Designing a nanobody against an ATP synthase delta/epsilon subunit

This site poses a problem of mixed chemistry: its strands expose greasy side chains right beside charged ones, and a binder has to cover the former without stranding the latter away from water. The target is the ATP synthase F1 complex delta/epsilon subunit N-terminal domain-containing protein from the Parcubacteria group, possibly just one domain of it. Every structure here is predicted, and each verdict on binding comes from computing on those structures rather than from measurement.

Target sequence: MKLGIYSLEKTLFEGDAEKIIARTPLGEITVLDKHLPLISTLNGPSVDVIDKKEERTIIRISSGFLEVRPESEAIILAEEK

Starting nanobody: QVQLVESGGGLVQAGGSLRLSCAASGRTISDYAMGWFRQAPGKEREFVAVVNYSGTLTDYAHSVKGRFTISRDNAKNTVYLQMNSLKPEDTAVYYCAVLNFRLGSPAYVYWGQGTQVTVSS

Co-folded model of the target and the binder:
């Protein structure tokens, strides 16, 4: 899926992701490619992005919002930690 | 650039209802998620409600779930918050926000100036 993670000031991540691991008030969620549409608030401490090569990128956040759109697009607006 | 103007706040007794409106101008909001936040005196700003770009998906803070309903009318470029069964702890300045932009553009949060809601017991 295409993923963008942004703060008010800058781009924190843009690229392809096979897996997004994030934390909501209700617990940890894992978003895979082909995930159904979703909107959720996020808590820290991070968003973890796993690519096709199983490489993990960790973006530290204090809070945020995740939107998953039908066309395998995901957007996170976050406050950096 | 987008401007957000909140309205509909005021003084209401506990158990009452208010409907907040957030009129957007300068840009069409139909491509963006929208949210409501609030800040009570001496407290940090807290999340209240969010709605996706099309109006089909929502999420709420636990403290308001079942009492508050966020909605949007993209034709009027406006977002609403229906607040029912109001409690004194809902007293705060309520802010509307644009939460999100299209993929590939830097995301911006645009805040309105806020509208005061006061719930008396």
């Amino acid at each position: 899926m295409k993923l963008g993670i942004y703060s008010l000031e800058k781009t924190l991540f843009e690229g392809d992701a096979e897996k997004i691991i994030a934390r909501t008030p209700l617990g940890e969620i894992t978003v895979l490619d082909k995930h159904l549409p979703l909107i959720s608030t996020l808590n820290g401490p991070s968003v973890d992005v796993i690519d096709k090569k199983e490489e993990r990128t960790i973006i530290r956040i204090s809070s945020g919002f995740l939107e998953v759109r039908p066309e395998s697009e995901a957007i996170i607006l976050a406050e950096e930690k | 650039q987008v401007q957000l103007v909140e309205s509909g706040g005021g003084l209401v007794q506990a158990g009452g209802s208010l409907r907040l409106s957030c009129a957007a101008s300068g840009r069409t909001i139909s491509d963006y998620a929208m949210g409501w936040f609030r800040q009570a005196p001496g407290k940090e700003r807290e999340f209240v409600a969010v709605v996706n770009y099309s109006g089909t998906l929502t999420d709420y803070a636990h403290s308001v779930k079942g009492r508050f309903t966020i909605s949007r009318d993209n034709a009027k470029n406006t977002v609403y918050l229906q607040m029912n069964s109001l409690k004194p702890e809902d007293t705060a300045v309520y802010y509307c926000a644009v939460l999100n932009f299209r993929l590939g553009s830097p995301a911006y949060v645009y805040w309105g100036q806020g509208t005061q809601v006061t719930v008396s017991s």

Numbering runs sequentially along each chain, without an antibody scheme. At the start, the binder's framework residues Phe37 and Phe47 meet the target's Phe65. Its CDR2 loop lies along target residues Pro37 to Ile39, while CDR3 reaches Tyr6, Leu8, Glu67 and Leu77. All changes are made in the binder, each candidate starting from the best design so far and being compared with it.

1. What follows from changing leucine 57 to isoleucine, leucine 103 to tryptophan and serine 105 to arginine? Prediction: essentially no difference, so none is kept. In CDR2, Ile57 covers the same target residues as leucine, Pro37, Leu38 and Ile39. In CDR3, Trp103 stays against the target's Lys2 and trades Glu73 for Leu3, hydrogen bonding to its backbone, while Arg105 only grazes Tyr6 and Glu14. New contacts need not add up to an advantage.

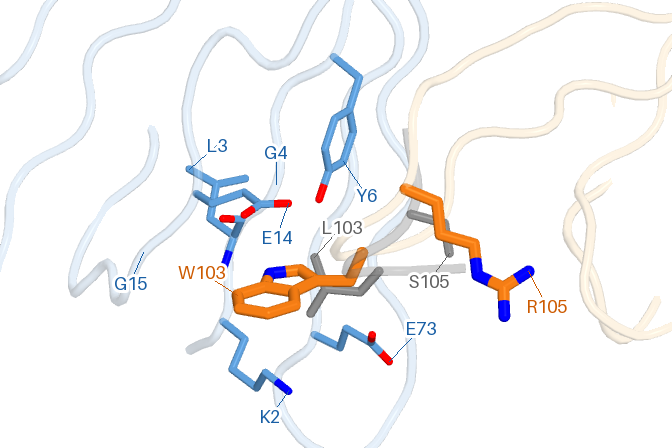
Leucine 103 to tryptophan and serine 105 to arginine, with old side chains gray, new ones orange and target residues, including Lys2, Leu3, Tyr6 and Glu14, blue. The close-ups each come from a single predicted structure, whose polar contacts are dashed; the discussion ignores those that don't recur across predictions.

2. What about serine 105 to glycine alone? Prediction: binding stays about level, and serine remains. Neither residue makes lasting contact with the target, so the serine hydroxyl probably contributes little.

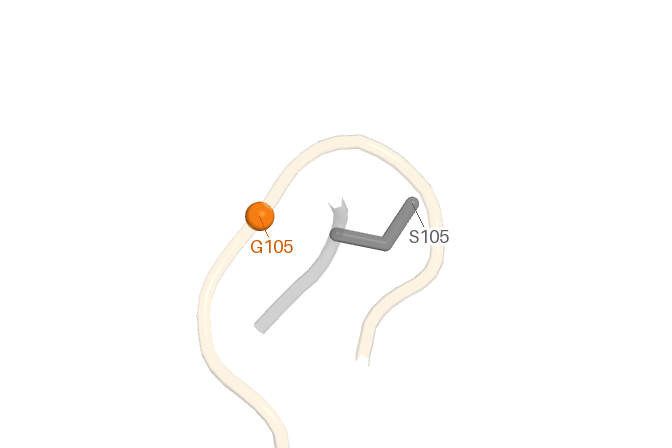
Serine 105 to glycine, with the old binder laid onto the new pose and no target residue close enough to draw.

3. How does the binder respond to leucine 57 to valine with serine 105 to tyrosine? Prediction: a gain, and both changes are carried forward. The shorter Val57 still covers the target's Pro37, Leu38 and Ile39, and Tyr105 brushes Tyr6, where serine had no steady partner. A compact hydrophobic group seems sufficient at 57, but neither change can be credited separately.

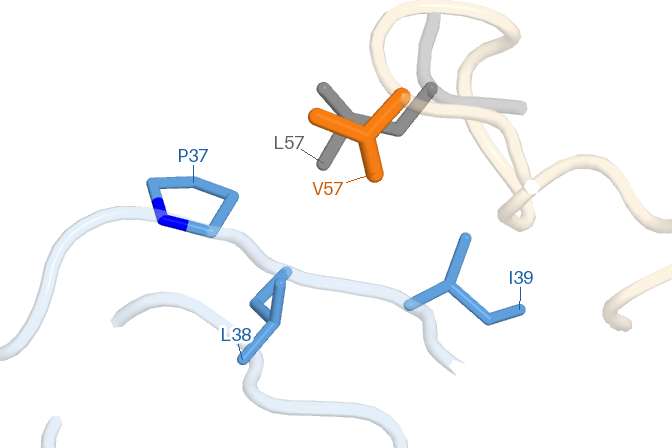
Leucine 57 to valine beside the target's Pro37, Leu38 and Ile39.

4. What happens on changing tyrosine 53 to tryptophan in CDR2? Prediction: a loss, so tyrosine stays. Both rings rest against the target's Arg69 and Pro70. Aromatic faces generally pair well with arginine, and the unchanged contacts do not explain why the larger ring does worse.

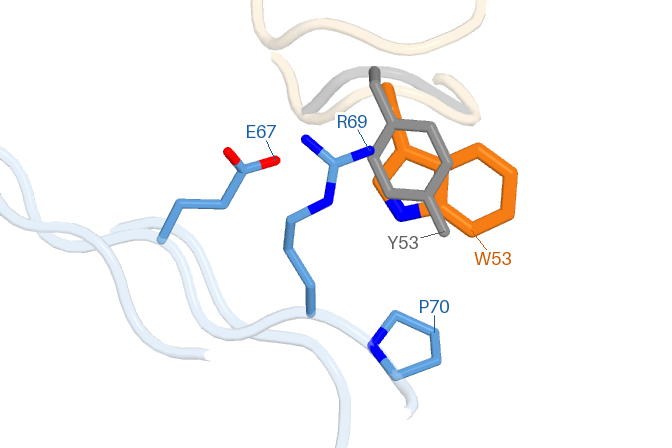
Tyrosine 53 to tryptophan near the target's Glu67, Arg69 and Pro70.

5. What comes of tyrosine 32 to serine in CDR1, with phenylalanine 101 to tyrosine and arginine 102 to asparagine in CDR3? Prediction: a large gain, making this the best design so far. Arg102 had put a positive charge near the target's positive Arg69, whereas neutral Asn102 hydrogen bonds to it. Tyr101 keeps the ring's contacts with target Glu67, Ile75 and Leu77, adding a hydrogen bond to Glu67 and one from its backbone to Arg69. Ser32 gives up a faint touch on Arg69.

Elsewhere, binder Leu99 settles against target Phe65 and the backbone of binder Gly104 bonds to target Glu14. The binder's Asp31, Asn52 and Leu103 lose their respective holds on Arg69, Ile39 and Lys2. Relief of charge repulsion is a plausible cause of the gain, though the changes are not tested singly.

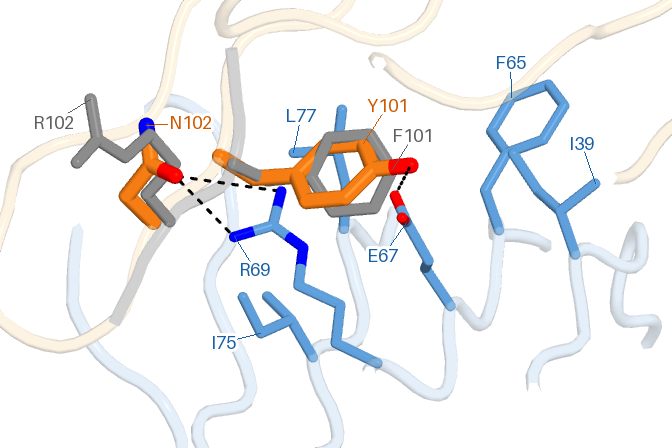
Phenylalanine 101 to tyrosine and arginine 102 to asparagine, with the target's Glu67, Arg69, Ile75 and Leu77.

6. Where does leucine 99 to isoleucine plus tyrosine 101 to aspartate lead? Prediction: a large loss, with no reliable bound arrangement, and both are dropped. Leu99 had rested on the target's Phe65, and Tyr101 on Glu67, Ile75 and Leu77. Aspartate would bring a negative charge close to Glu67 and uncover hydrophobic surface, although the altered branching at 99 may also matter.

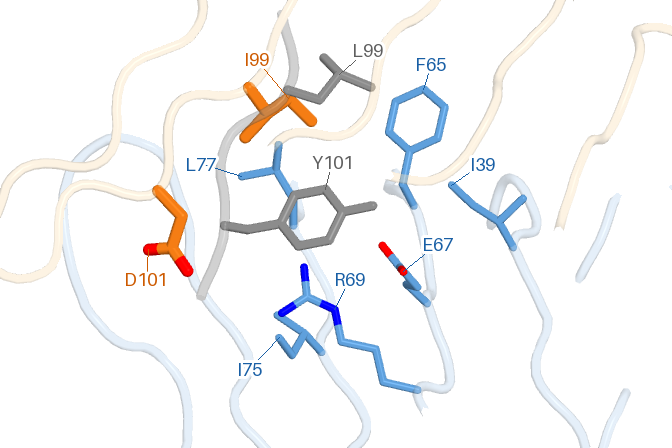
Tyrosine 101 to aspartate and leucine 99 to isoleucine, laid onto the earlier pose near the target's Phe65, Glu67 and Leu77.

7. What is the effect of valine 109 to proline, late in CDR3? Prediction: the loss is large, and the binder can no longer be placed with confidence. Val109, which stays, gives the target's Leu8 a hydrophobic partner. Proline restricts the backbone and removes its amide hydrogen, which may distort the base of the loop.

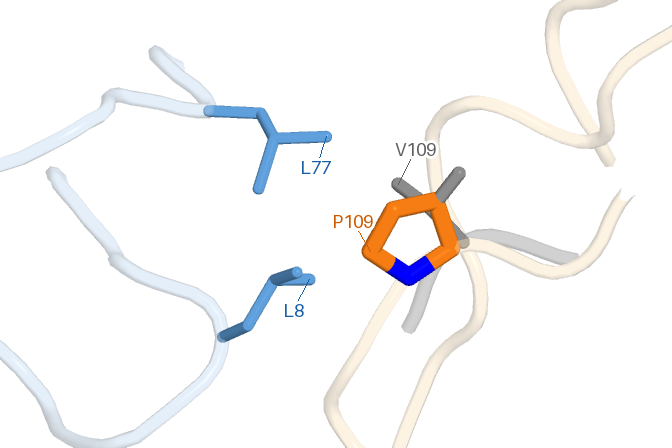
Valine 109 to proline, laid onto the earlier pose by the target's Leu8 and Leu77.

8. How do tyrosine 53 to phenylalanine, leucine 103 to isoleucine and alanine 107 to histidine fare together? Prediction: a large loss, leaving no trustworthy complex, so all are set aside. Tyr53 had leaned on the target's Arg69 and Leu103 on Leu3, Glu73 and Ile75, while Ala107 skimmed Tyr6, Ser7, Leu8 and Leu77. Histidine might crowd that surface, but the missing hydroxyl or reshaped side chain at 103 could equally be responsible.

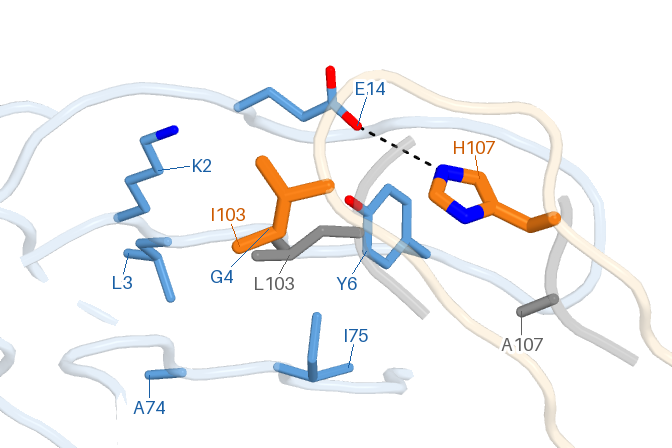
Leucine 103 to isoleucine and alanine 107 to histidine, with the target's Leu3, Tyr6 and Ile75.

9. Does it matter if CDR1 is changed from aspartate 31 to glutamate? Prediction: it brings a loss, and aspartate is retained. Either acid makes only glancing contact with the target's Arg69. The longer side chain gains no salt bridge, and the contacts leave the decline unexplained.

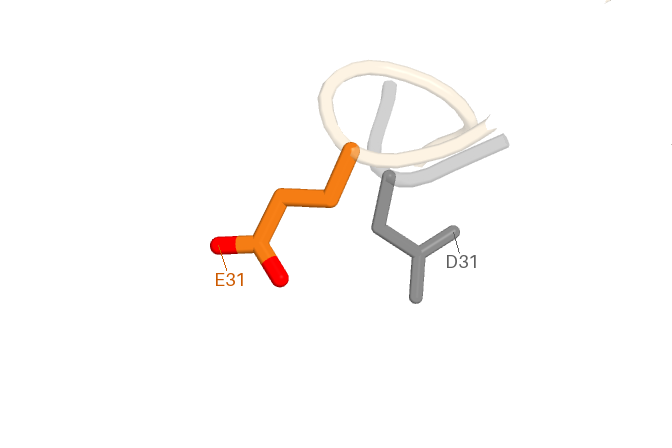
Aspartate 31 to glutamate, with no target residue near enough to draw.

10. What results from changing tyrosine 101 to phenylalanine, the starting residue? Prediction: a gain, and this becomes the best design so far. The hydrogen bonds from 101 to the target's Glu67 and Arg69 disappear, but the ring now touches Phe65 and Ile76 as well as Glu67, Ile75 and Leu77. Binder Asn52 regains target Ile39, and binder Tyr53 reaches Glu67.

Without its hydroxyl, the ring probably seats better on this largely hydrophobic patch. The reversal also shows that the advance in candidate 5 can be had with just the changes at 32 and 102.

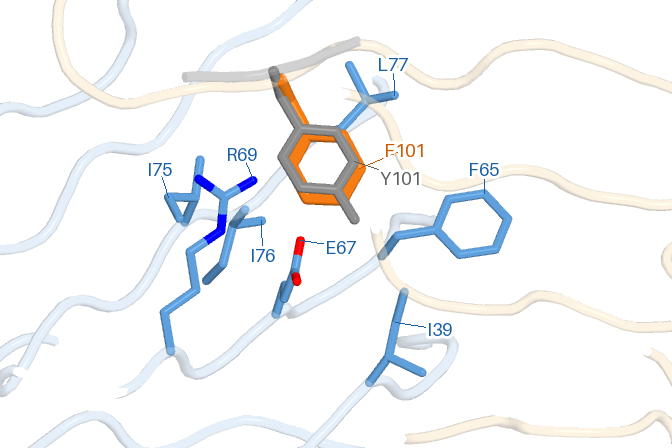
Tyrosine 101 to phenylalanine among the target's Phe65, Glu67, Ile75, Ile76 and Leu77.

11. What does threonine 58 to glycine do in CDR2? Prediction: a large loss, so threonine stays. Both residues only skim the target's Ile39, but binder Tyr53 loses its contact with target Glu67. Threonine favors extended backbone and glycine is very flexible, so the change may loosen the support for CDR2.

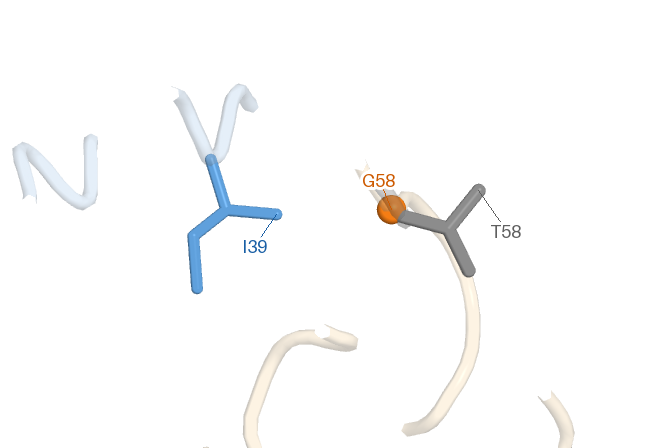
Threonine 58 to glycine near the target's Ile39.

12. What if the changes are threonine 58 to isoleucine, aspartate 59 to glutamine and tyrosine 108 to phenylalanine? Prediction: a large loss without a dependable binding position, and none is adopted. Asp59 had sat against the target's Ser40 and hydrogen bonded to the Thr41 backbone, while Thr58 and Tyr108 lightly touched Ile39 and Leu8, respectively. Disturbing that bond is a possible cause, but the combination prevents assigning blame.

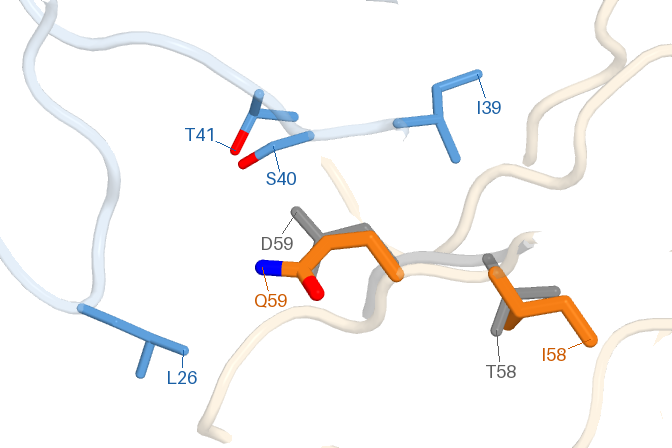
Aspartate 59 to glutamine and threonine 58 to isoleucine beside the target's Ile39, Ser40 and Thr41.

13. How does leucine 103 to valine compare? Prediction: the shorter residue brings a large loss and is discarded. Leucine reaches the target's Leu3, Glu73 and Ile75, whereas valine holds on to nothing consistently. Binder Tyr53 and Phe101 also lose target Glu67 and Ile76, respectively, although the backbone of binder Asp31 regains its bond to Arg69. Reach seems to matter here, consistent with tryptophan being tolerated in candidate 1.

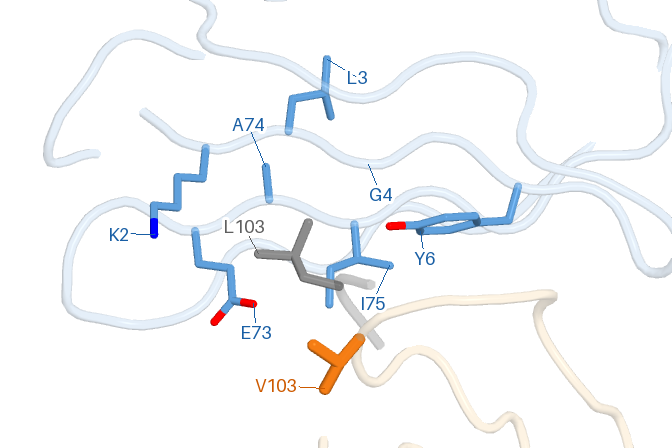
Leucine 103 to valine, with the target's Leu3, Glu73 and Ile75.

14. What is expected of asparagine 52 to phenylalanine in CDR2? Prediction: a large loss, with no convincing complex. Asn52, which is kept, fits against the target's Ile39. A phenyl ring might suit isoleucine chemically, but there may be too little room for it.

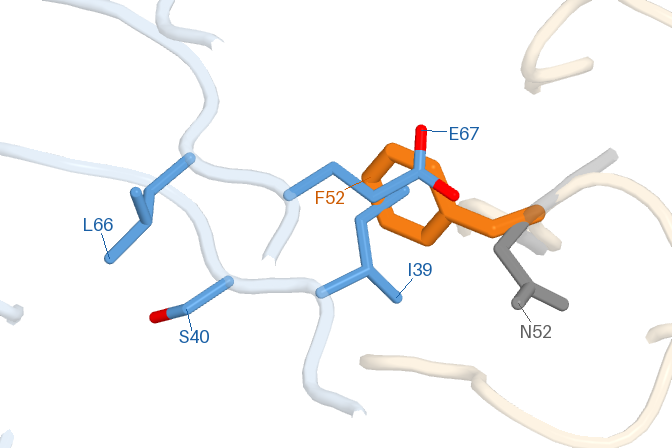
Asparagine 52 to phenylalanine, laid onto the earlier pose near the target's Ile39, Ser40 and Glu67.

15. And valine 51 to leucine, next door? Prediction: a large loss too, with the binder's position uncertain, so valine remains. Val51 has only marginal contact with the target's Ile39, which does little to explain the result. It may help shape CDR2 from within the nanobody.

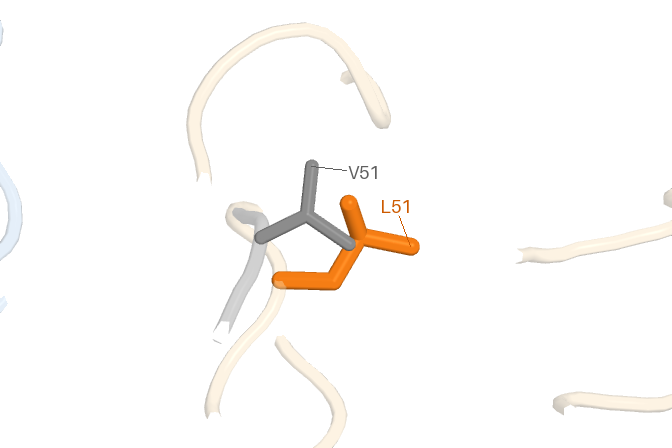
Valine 51 to leucine, with no target residue within drawing range.

16. What happens with aspartate 59 to glutamate, leucine 103 to isoleucine and glycine 104 to alanine? Prediction: no credible bound structure emerges, a large loss, and all are rejected. The changes affect Asp59's bond to the target's Thr41 backbone, Leu103's seat on Leu3, Glu73 and Ile75, and Gly104's backbone bond to Tyr6. Glycine can adopt backbone angles that strain alanine, but any of the changes could be at fault.

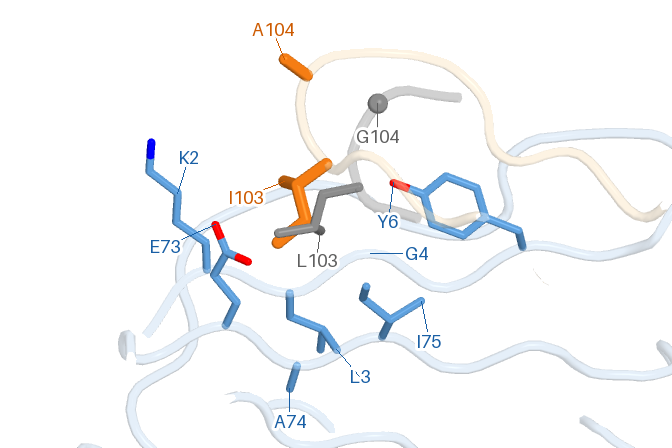
Leucine 103 to isoleucine and glycine 104 to alanine near the target's Leu3, Tyr6, Glu73 and Ile75.

17. How does asparagine 52 to histidine play out alongside aspartate 59 to glutamate? Prediction: a large loss, again without a reliable placement, and neither is kept. Histidine adds bulk where Asn52 met the target's Ile39, and glutamate lengthens the side chain that sat by Ser40 and Thr41. Either may spoil a close fit.

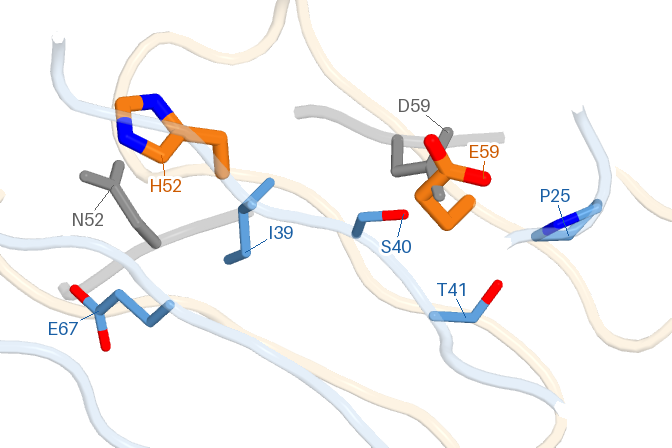
Aspartate 59 to glutamate and asparagine 52 to histidine by the target's Ile39, Ser40 and Thr41.

18. What do tyrosine 53 to tryptophan and phenylalanine 101 to leucine yield? Prediction: a large loss, so the best design so far stands. Trp53 only brushes the target's Glu67 and Arg69, where tyrosine sat firmly. Leu101 keeps Ile75 and Leu77 and gains a backbone bond to Arg69, but loses Phe65, Glu67 and Ile76. Leucine probably covers too little surface, though tryptophan was already unfavorable alone in an earlier design.

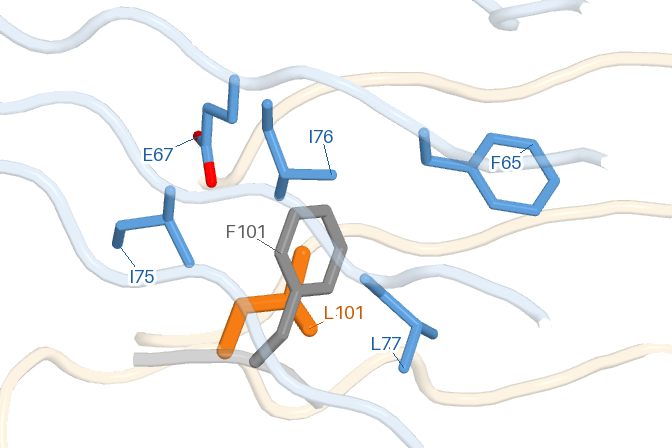
Phenylalanine 101 to leucine, with the target's Phe65, Glu67, Ile75, Ile76 and Leu77.

19. What follows from valine 50 to phenylalanine in CDR2? Prediction: a large loss with no well-defined complex, and valine is retained. Val50 nestles against the target's Ile39 and Phe65. The ring is hydrophobic too, but probably overfills that space.

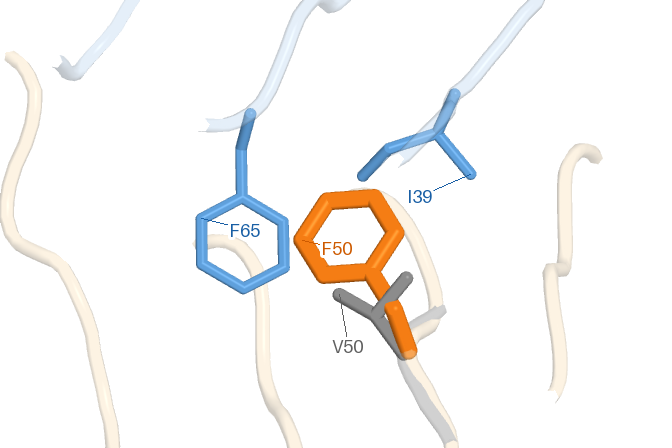
Valine 50 to phenylalanine, laid onto the earlier pose against the target's Ile39 and Phe65.

The best design overall is candidate 10, a large predicted gain over the start with a confidently modelled interface. It carries tyrosine 32 to serine, leucine 57 to valine, arginine 102 to asparagine and serine 105 to tyrosine.

Final nanobody: QVQLVESGGGLVQAGGSLRLSCAASGRTISDSAMGWFRQAPGKEREFVAVVNYSGTVTDYAHSVKGRFTISRDNAKNTVYLQMNSLKPEDTAVYYCAVLNFNLGYPAYVYWGQGTQVTVSS

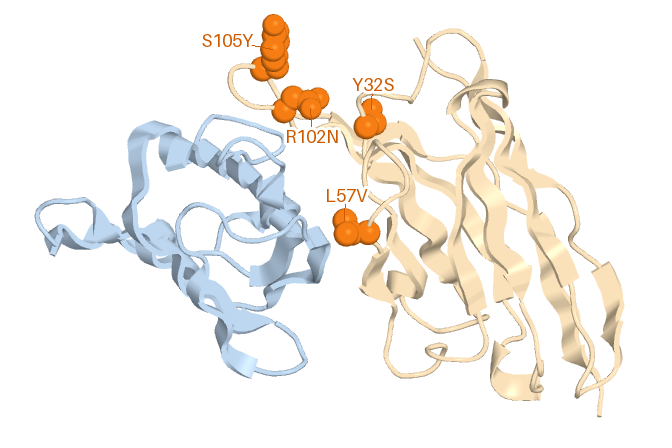
The whole final complex, with the target pale blue, the binder pale orange and side chains that differ from the start as orange spheres.

What does this target want? The predictions favor close hydrophobic coverage of its Phe65, supplied by binder Phe37, Phe47, Val50, Leu99 and Phe101. At binder position 101 they prefer phenylalanine, which spreads across the target's Ile75 to Leu77, over hydrogen-bonding tyrosine. They favor leucine's reach at 103 for the target's Leu3 and Ile75, valine at 109 for its Leu8, and compact residues at 50, 52 and 57 around its Ile39.

On the polar side, the favored design meets the target's Arg69 with neutral Asn102 and the ring of Tyr53, and keeps the hydrogen bonds from binder Asp59 and Gly104 to target Thr41 and Tyr6. Evidence for 59, 102 and 104 comes only from combined changes. The predictions argue against extra bulk at binder positions 50 to 53, shortening 103, glycine at 58, proline at 109 and, more tentatively, placing like charges beside the target's Glu67 or Arg69.